# Reshaping a nanobody against Endonuclease V

The starting design is a 119-residue nanobody modelled against a helix and nearby loops of Endonuclease V, from an unclassified Caudoviricetes virus.

Target sequence: MTRINLVPPSELHDKHLRAEYFELPRVFTAVGKLVLKGRTPQHYAHFKEYRFGHGHVSFFYTRLNFLQTRFSLLVHELISRGVNVNRYSIVNSEIPFEWYGVWTPTQQDIDLSRSRINERLEQMGVL

Starting nanobody: EVQLVESGGGLVQPGGSLTLSCAASGFTVRTYFMAWYRQAPGKKRELVAGITTNGGTFYMDSVKGRFTISRDNAKNSVYLQMNSLRAEDTAVYYCAAYDVRSATGSEYWGQGTLVTVSS

Backbone model:
Amino acid sequence: MTRINLVPPSELHDKHLRAEYFELPRVFTAVGKLVLKGRTPQHYAHFKEYRFGHGHVSFFYTRLNFLQTRFSLLVHELISRGVNVNRYSIVNSEIPFEWYGVWTPTQQDIDLSRSRINERLEQMGVL
Amino acid sequence: EVQLVESGGGLVQPGGSLTLSCAASGFTVRTYFMAWYRQAPGKKRELVAGITTNGGTFYMDSVKGRFTISRDNAKNSVYLQMNSLRAEDTAVYYCAAYDVRSATGSEYWGQGTLVTVSS
């Protein structure tokens, strides 16, 4: 299950940081498969909101520039914590430029992400 | 206004060396994740090297041992020392900066400097 957080990676517990790092590239793999099936960004234009559950990953299919930046921040944090990583960037030559949209989260989006992260920490007994 | 200005590119023979510079203004390089990317003709831009806010460095495999990234906080600049240059290192080199303190990151790019390695 792929989950993209909207807090600075420095705020993430090690488990959540590593999970996002390993899962985020799966979005690029998924878009690559959609491209091979003849899909275009317009097919996914109706995913307009950051949310959890259904549509969470699909929202990002057309916002790959945001995800590339997010991935760079995850790499930075992992290396800063002394974690060895095998992937430093995401390269997918099969995905056309039109899928690499930018996006600026609203404060409501960030609050939703932080609320979900706090729920996970409570379930782990950290909070 | 944030600006990144690359310099130091040029024509060099295989086996030669160049030092690229990236001068930053509008922010302090000490608090940003700084990286070098390159783009060869007809290819996608690729990460070459990065330096974290606490000094950790990393490199793509093909340049490891030949390239060194460094940061000079007093000059607000980042450098890429390129040794043992090869024809496949020919590209436009870009400096990039990422604000690690933001929730989602802000990224900034320079205009690039051309490095040509030919015999």

Numbering is sequential along each chain, with no antibody scheme. Every structure and binding change here is computed rather than measured.

The binder's Phe33 (CDR1), Thr52, Thr53, Asn54 and Phe58 (CDR2), and Tyr98, Val100 and Glu107 (CDR3) line the target helix from Thr69 to Ser80. Binder Ala103 and Thr104 reach target Pro8 and Pro105 respectively, while framework Lys44 and Leu47 meet the target loop running on from Tyr88.

Each mutant is compared with the parent, the best design so far.

## Alanine 103 to leucine

Problem: Is alanine 103 to leucine expected to enhance or reduce affinity?

Solution: It is expected to reduce it. In CDR3, alanine rests against target Val7 and Pro8, and its backbone hydrogen-bonds to Arg70. The mutant has no reliable placement, perhaps because leucine is too bulky here.

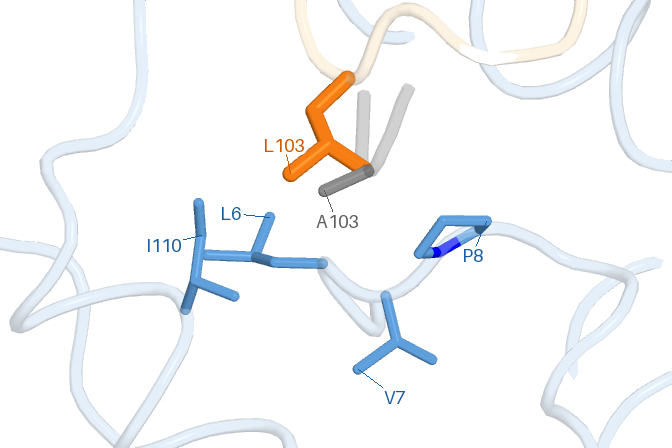
Alanine 103 to leucine, with the old side chain gray, the new one orange, and target Leu6, Val7, Pro8 and Ile110 blue. Only one of the repeated predictions is pictured each time, with dashes for its possible hydrogen bonds; the text follows the consensus of the predictions, so the two can differ.

## Phenylalanine 33 to serine

Problem: Will phenylalanine 33 to serine let the binder engage the target more strongly?

Solution: No, far less strongly, the model predicts. The ring lies against target Ser72 and His76, and with serine no convincing complex emerges. A small polar group probably cannot cover that stretch of helix.

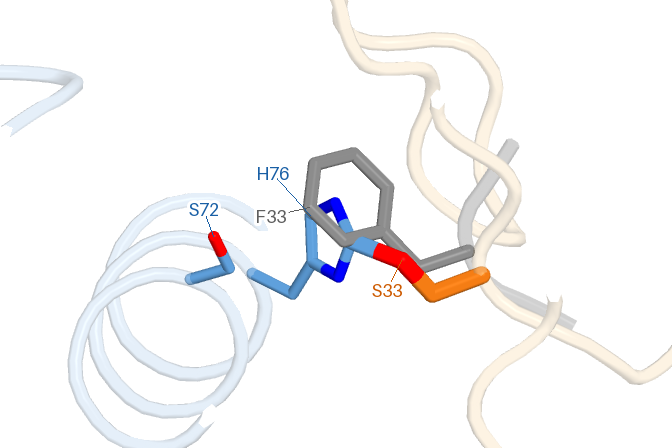
Phenylalanine 33 to serine, with target Ser72 and His76.

## Serine 102 to threonine

Problem: Would serine 102 to threonine make the binder better?

Solution: Probably, yes, and this mutant becomes the parent. Serine in CDR3 grazes target Pro8, while threonine also brushes Pro9 and Leu73. Its extra methyl may fill a little space, though such faint contacts hardly explain the predicted gain.

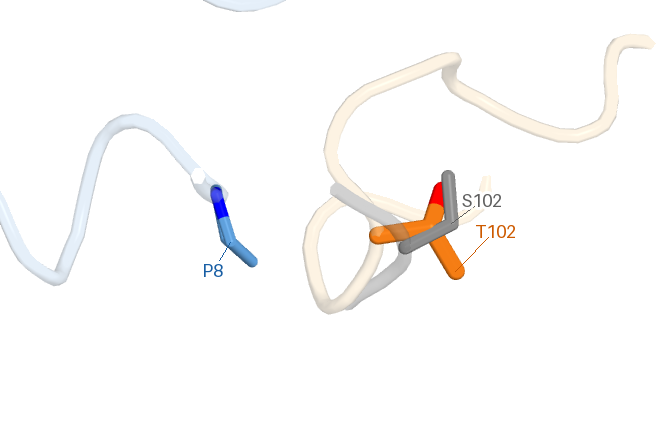
Serine 102 to threonine, with target Pro8.

## Threonine 52 to valine

Problem: With threonine 52 to valine, is binding tightened or loosened?

Solution: Tightened, by the look of the prediction, so valine stays. Both residues sit against target His76 and Ile79, and trading a hydroxyl for a methyl plausibly suits the greasy isoleucine. Elsewhere, binder Met60 gains contact with target Tyr88, while binder Asn54 and Phe58 lose their packing against target Ser80 and Val75 respectively.

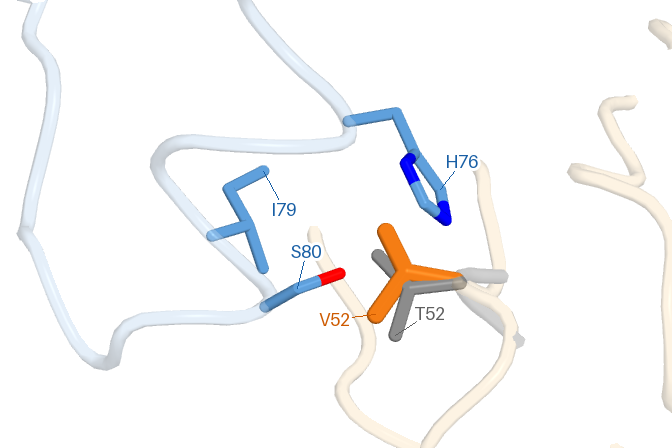
Threonine 52 to valine, with target His76, Ile79 and Ser80.

## Glutamate 107 to serine

Problem: Does glutamate 107 to serine make the binder less effective?

Solution: No, it is predicted to be about equally effective, and the parent stands. Glutamate hydrogen-bonds to target Thr69, which the shorter serine only skims. That bond seems to add little, possibly because water competes for it.

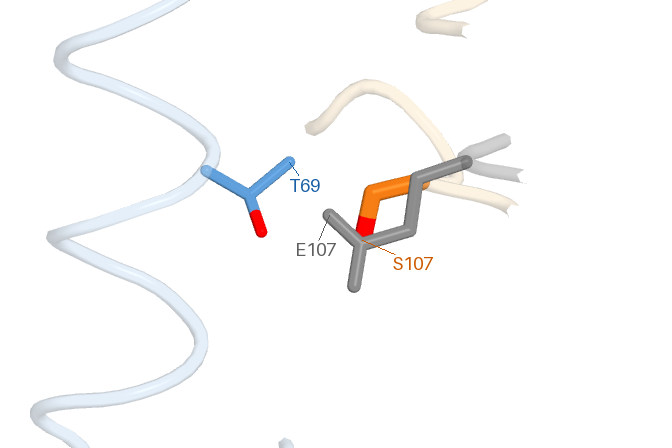
Glutamate 107 to serine, with target Thr69.

## Phenylalanine 58 to leucine

Problem: If the binder carried phenylalanine 58 to leucine, would binding get stronger?

Solution: No, it is predicted to weaken instead. Leucine keeps the contacts with target Ile79 and Tyr88, but binder Met60 loses its hold on Tyr88. A broad aromatic ring may support this cluster better than a branched chain.

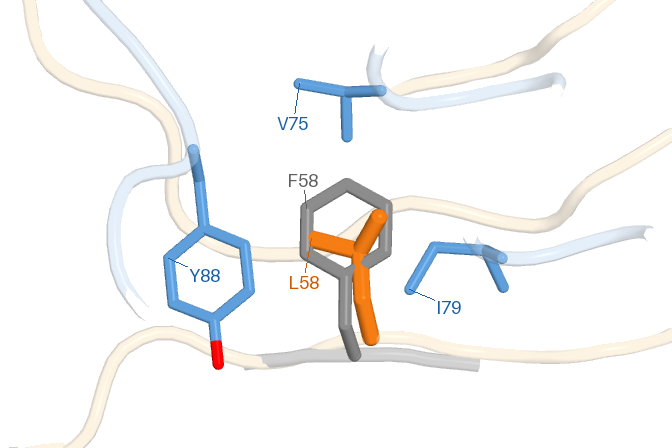
Phenylalanine 58 to leucine, with target Val75, Ile79 and Tyr88.

## Glycine 105 to serine

Problem: Should glycine 105 to serine raise or lower affinity?

Solution: It is expected to lower it. This CDR3 glycine lightly touches target Thr69 and Leu73, whereas serine finds no lasting contact. The contacts explain little, but the loop may need glycine's backbone freedom.

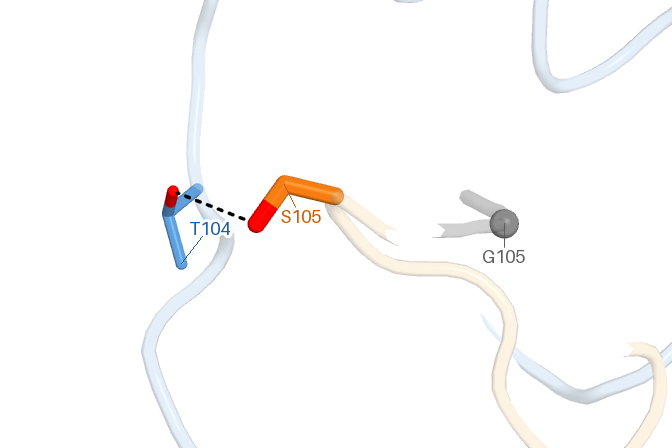
Glycine 105 to serine, with target Thr104 and the old binder overlaid on the new pose.

## Phenylalanine 58 to lysine

Problem: Will phenylalanine 58 to lysine let the binder grip more strongly?

Solution: No, the modelled grip is far weaker. Phenylalanine nestles against target Ile79 and Tyr88, but the lysine mutant cannot be placed with confidence. Burying a charge against these largely nonpolar side chains is likely costly.

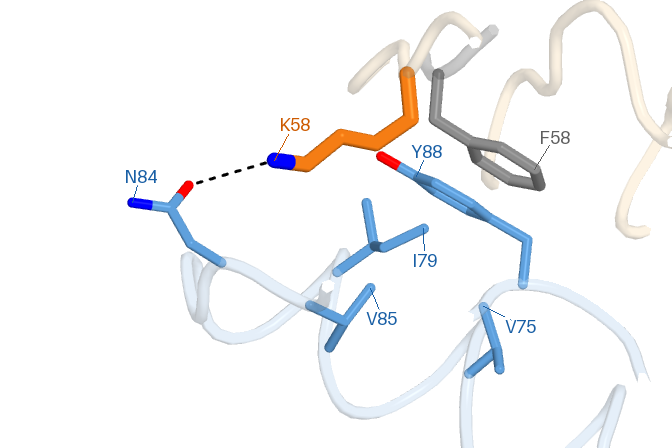
Phenylalanine 58 to lysine, with target Val75, Ile79, Asn84, Val85 and Tyr88.

## Valine 52 to tyrosine

Problem: Would valine 52 to tyrosine improve the binder?

Solution: Probably not; it looks worse in the model. Tyrosine keeps valine's target partners, His76 and Ile79, adds Ser72, Val75 and Tyr88, and hydrogen-bonds to Ser72 and the Tyr88 backbone. However, the binder sits differently, suggesting that making room for the ring costs more than the new contacts repay.

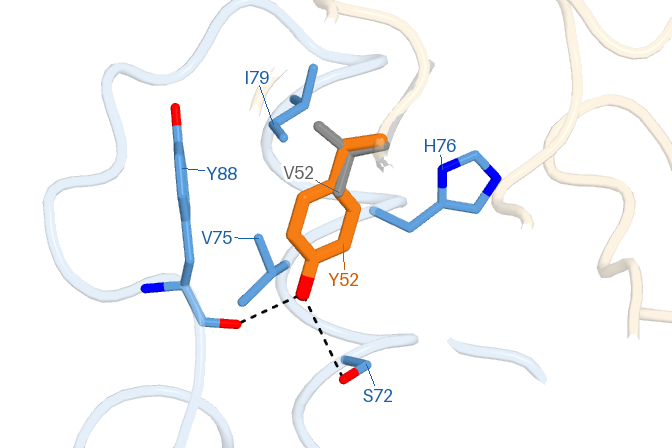
Valine 52 to tyrosine, with target Ser72, Val75, His76, Ile79 and Tyr88 and the old binder overlaid on the new pose.

## Tyrosine 98 to histidine and threonine 102 to tryptophan

Problem: With tyrosine 98 to histidine and threonine 102 to tryptophan, does binding tighten or loosen?

Solution: It loosens greatly in the prediction. Histidine gives up tyrosine's packing against target Thr69 and Ser72 and only grazes Leu73. Tryptophan, like threonine, merely brushes target Pro8, Pro9 and Leu73. Binder Glu107 now leans on target Thr69, but binder Met60 and Thr104 lose target Tyr88 and Pro105 respectively. Neither replacement can be blamed alone.

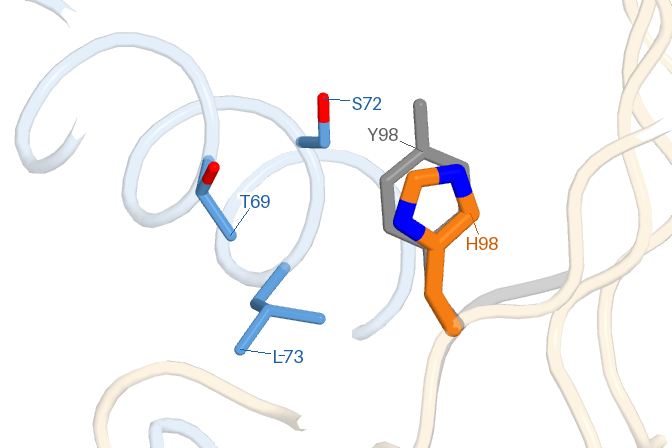
Tyrosine 98 to histidine, with target Thr69, Ser72 and Leu73.

## Phenylalanine 33 to tyrosine and glycine 56 to lysine

Problem: Do phenylalanine 33 to tyrosine and glycine 56 to lysine make the binder less effective?

Solution: No, it is predicted to be more effective, and both carry forward. Tyrosine preserves the ring contact with target Ser72 and His76. In CDR2, where glycine has no stable partner, lysine reaches target Ile79, presumably with its hydrocarbon stem. Either replacement, or both, could supply the gain.

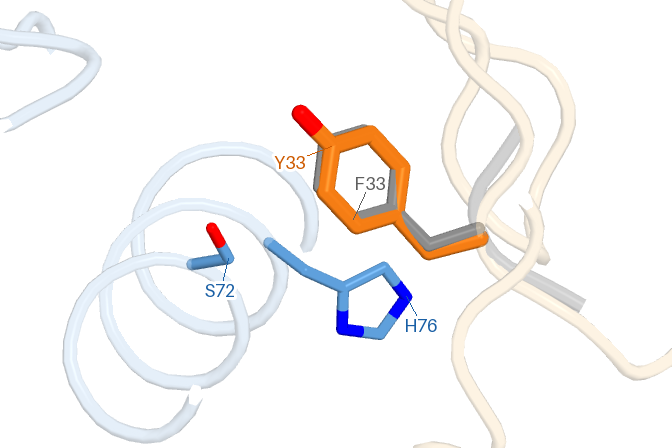
Phenylalanine 33 to tyrosine, with target Ser72 and His76.

## Valine 52 to serine and asparagine 54 to serine

Problem: If the binder carried valine 52 to serine and asparagine 54 to serine, would binding strengthen?

Solution: No, it is predicted to weaken sharply. In the parent, valine meets target His76 and Ile79, and asparagine hydrogen-bonds to the Ser80 backbone. The mutant finds no dependable fit. Lost nonpolar surface and shorter reach may both contribute.

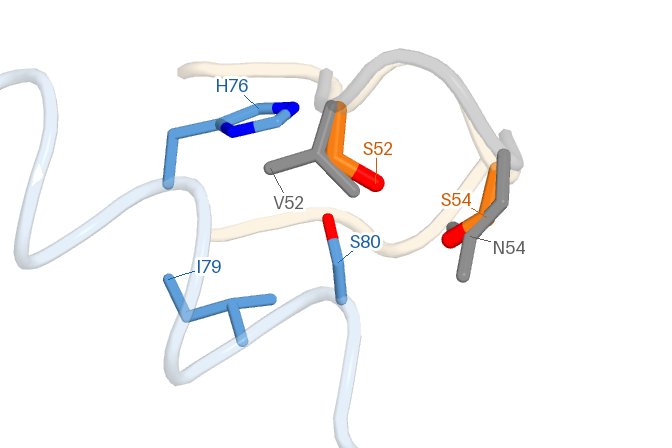
Valine 52 to serine and asparagine 54 to serine, overlaid on the parent's pose, with target His76, Ile79 and Ser80.

## Arginine 101 to leucine

Problem: Is arginine 101 to leucine expected to enhance or reduce affinity?

Solution: It is expected to do neither, so arginine stays. Both side chains only skim target Pro8, which suggests that this CDR3 position contributes little.

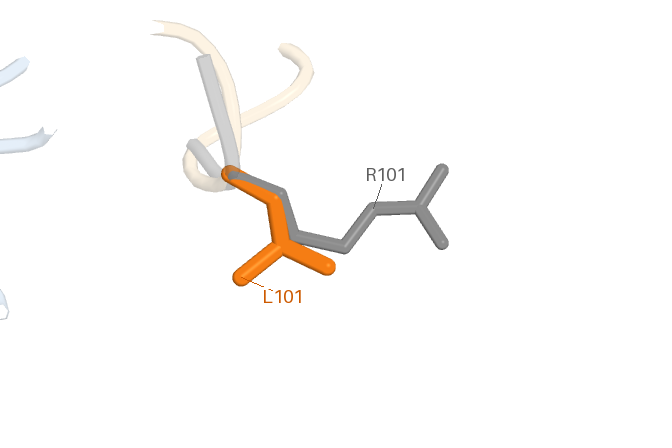
Arginine 101 to leucine, with no target residue near enough to draw.

## Tyrosine 33 to lysine and asparagine 54 to threonine

Problem: Will tyrosine 33 to lysine and asparagine 54 to threonine let the binder engage more strongly?

Solution: No, far less strongly, as modelled. Lysine still meets target His76 but swaps ring packing against Ser72 for hydrogen bonds. Threonine rests against target Ser80 without asparagine's bond to its backbone, and binder Ala103 gains contact with target Pro8. The lost ring, the lost bond or both could be responsible.

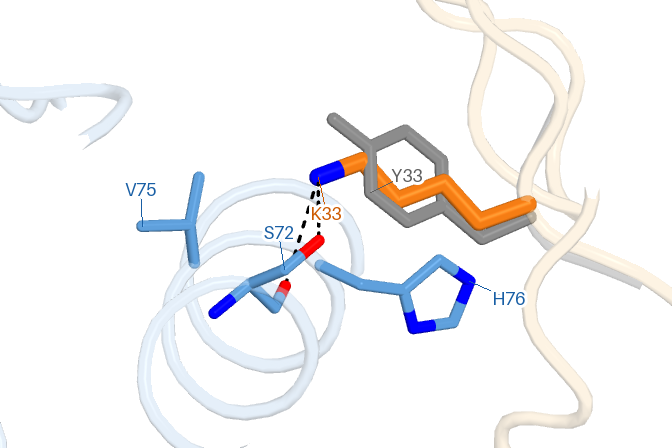
Tyrosine 33 to lysine, with target Ser72, Val75 and His76.

## Valine 100 to histidine

Problem: Would valine 100 to histidine make the binder better?

Solution: Probably not; the prediction looks far worse. Valine fits against target Leu73 and His76, while histidine retains only His76. The larger, more polar ring seems a poor partner for the leucine.

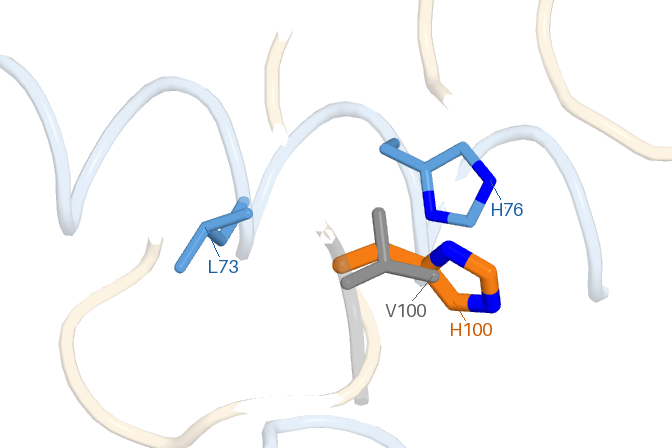
Valine 100 to histidine, with target Leu73 and His76.

## Tyrosine 33 to arginine

Problem: With tyrosine 33 to arginine, is binding tightened or loosened?

Solution: Greatly loosened, according to the model. Arginine keeps target His76 but loses Ser72. Binder Ala103 gains target Pro8, while binder Met60 loses target Tyr88. Alongside the serine and lysine mutants, this suggests that position 33 needs an aromatic ring.

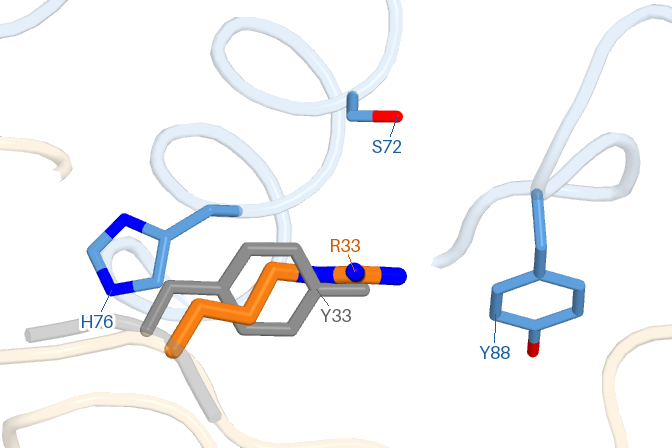
Tyrosine 33 to arginine, with target Ser72, His76 and Tyr88.

## Tyrosine 98 to histidine and threonine 104 to tryptophan

Problem: Do tyrosine 98 to histidine and threonine 104 to tryptophan make the binder less effective?

Solution: No, it is computed to be about equally effective, and the parent stands. Histidine holds target Ser72 but loses Thr69. Tryptophan keeps target Phe66 and Pro105 and adds the target's own Thr104 and Ile110. A gain may offset a loss, or both replacements may be neutral.

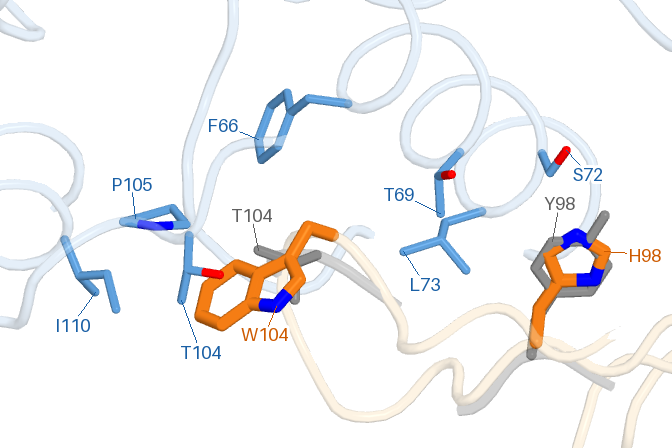
Tyrosine 98 to histidine and threonine 104 to tryptophan, with target Phe66, Thr69, Ser72, Leu73, Thr104, Pro105 and Ile110.

## The resulting design

The best design combines serine 102 to threonine, threonine 52 to valine, phenylalanine 33 to tyrosine and glycine 56 to lysine. It is predicted to be far better than the start, with a confidently modelled interface.

Final nanobody: EVQLVESGGGLVQPGGSLTLSCAASGFTVRTYYMAWYRQAPGKKRELVAGIVTNGKTFYMDSVKGRFTISRDNAKNSVYLQMNSLRAEDTAVYYCAAYDVRTATGSEYWGQGTLVTVSS

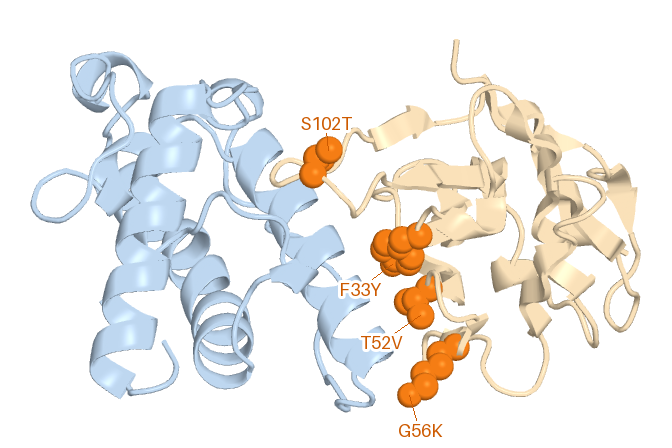
The whole final complex, with the target pale blue, the binder pale orange and side chains that differ from the start as orange spheres.

## What this target wants from a binder

The predictions favor close, largely nonpolar packing along the target helix, especially around His76 and Ile79. On the binder, that means an aromatic ring at 33, compact valines at 52 and 100, and phenylalanine at 58, which joins Met60 against target Tyr88. They also favor threonine at 102 and, at least alongside Tyr33, lysine at 56.

The best model retains hydrogen bonds from binder Thr53, Asn54 and Ala103 to target His76, Ser80 and Arg70 respectively, and keeps binder Tyr98 against target Thr69 and Ser72. Binder positions 101 and 107 look tolerant of the replacements tried.

The predictions argue against positive charge at binder positions 33 and 58, serine at 33, large polar rings at 52 and 100, and added bulk at 103 and 105. Extra contacts alone are a poor guide, particularly when the binder shifts to make them.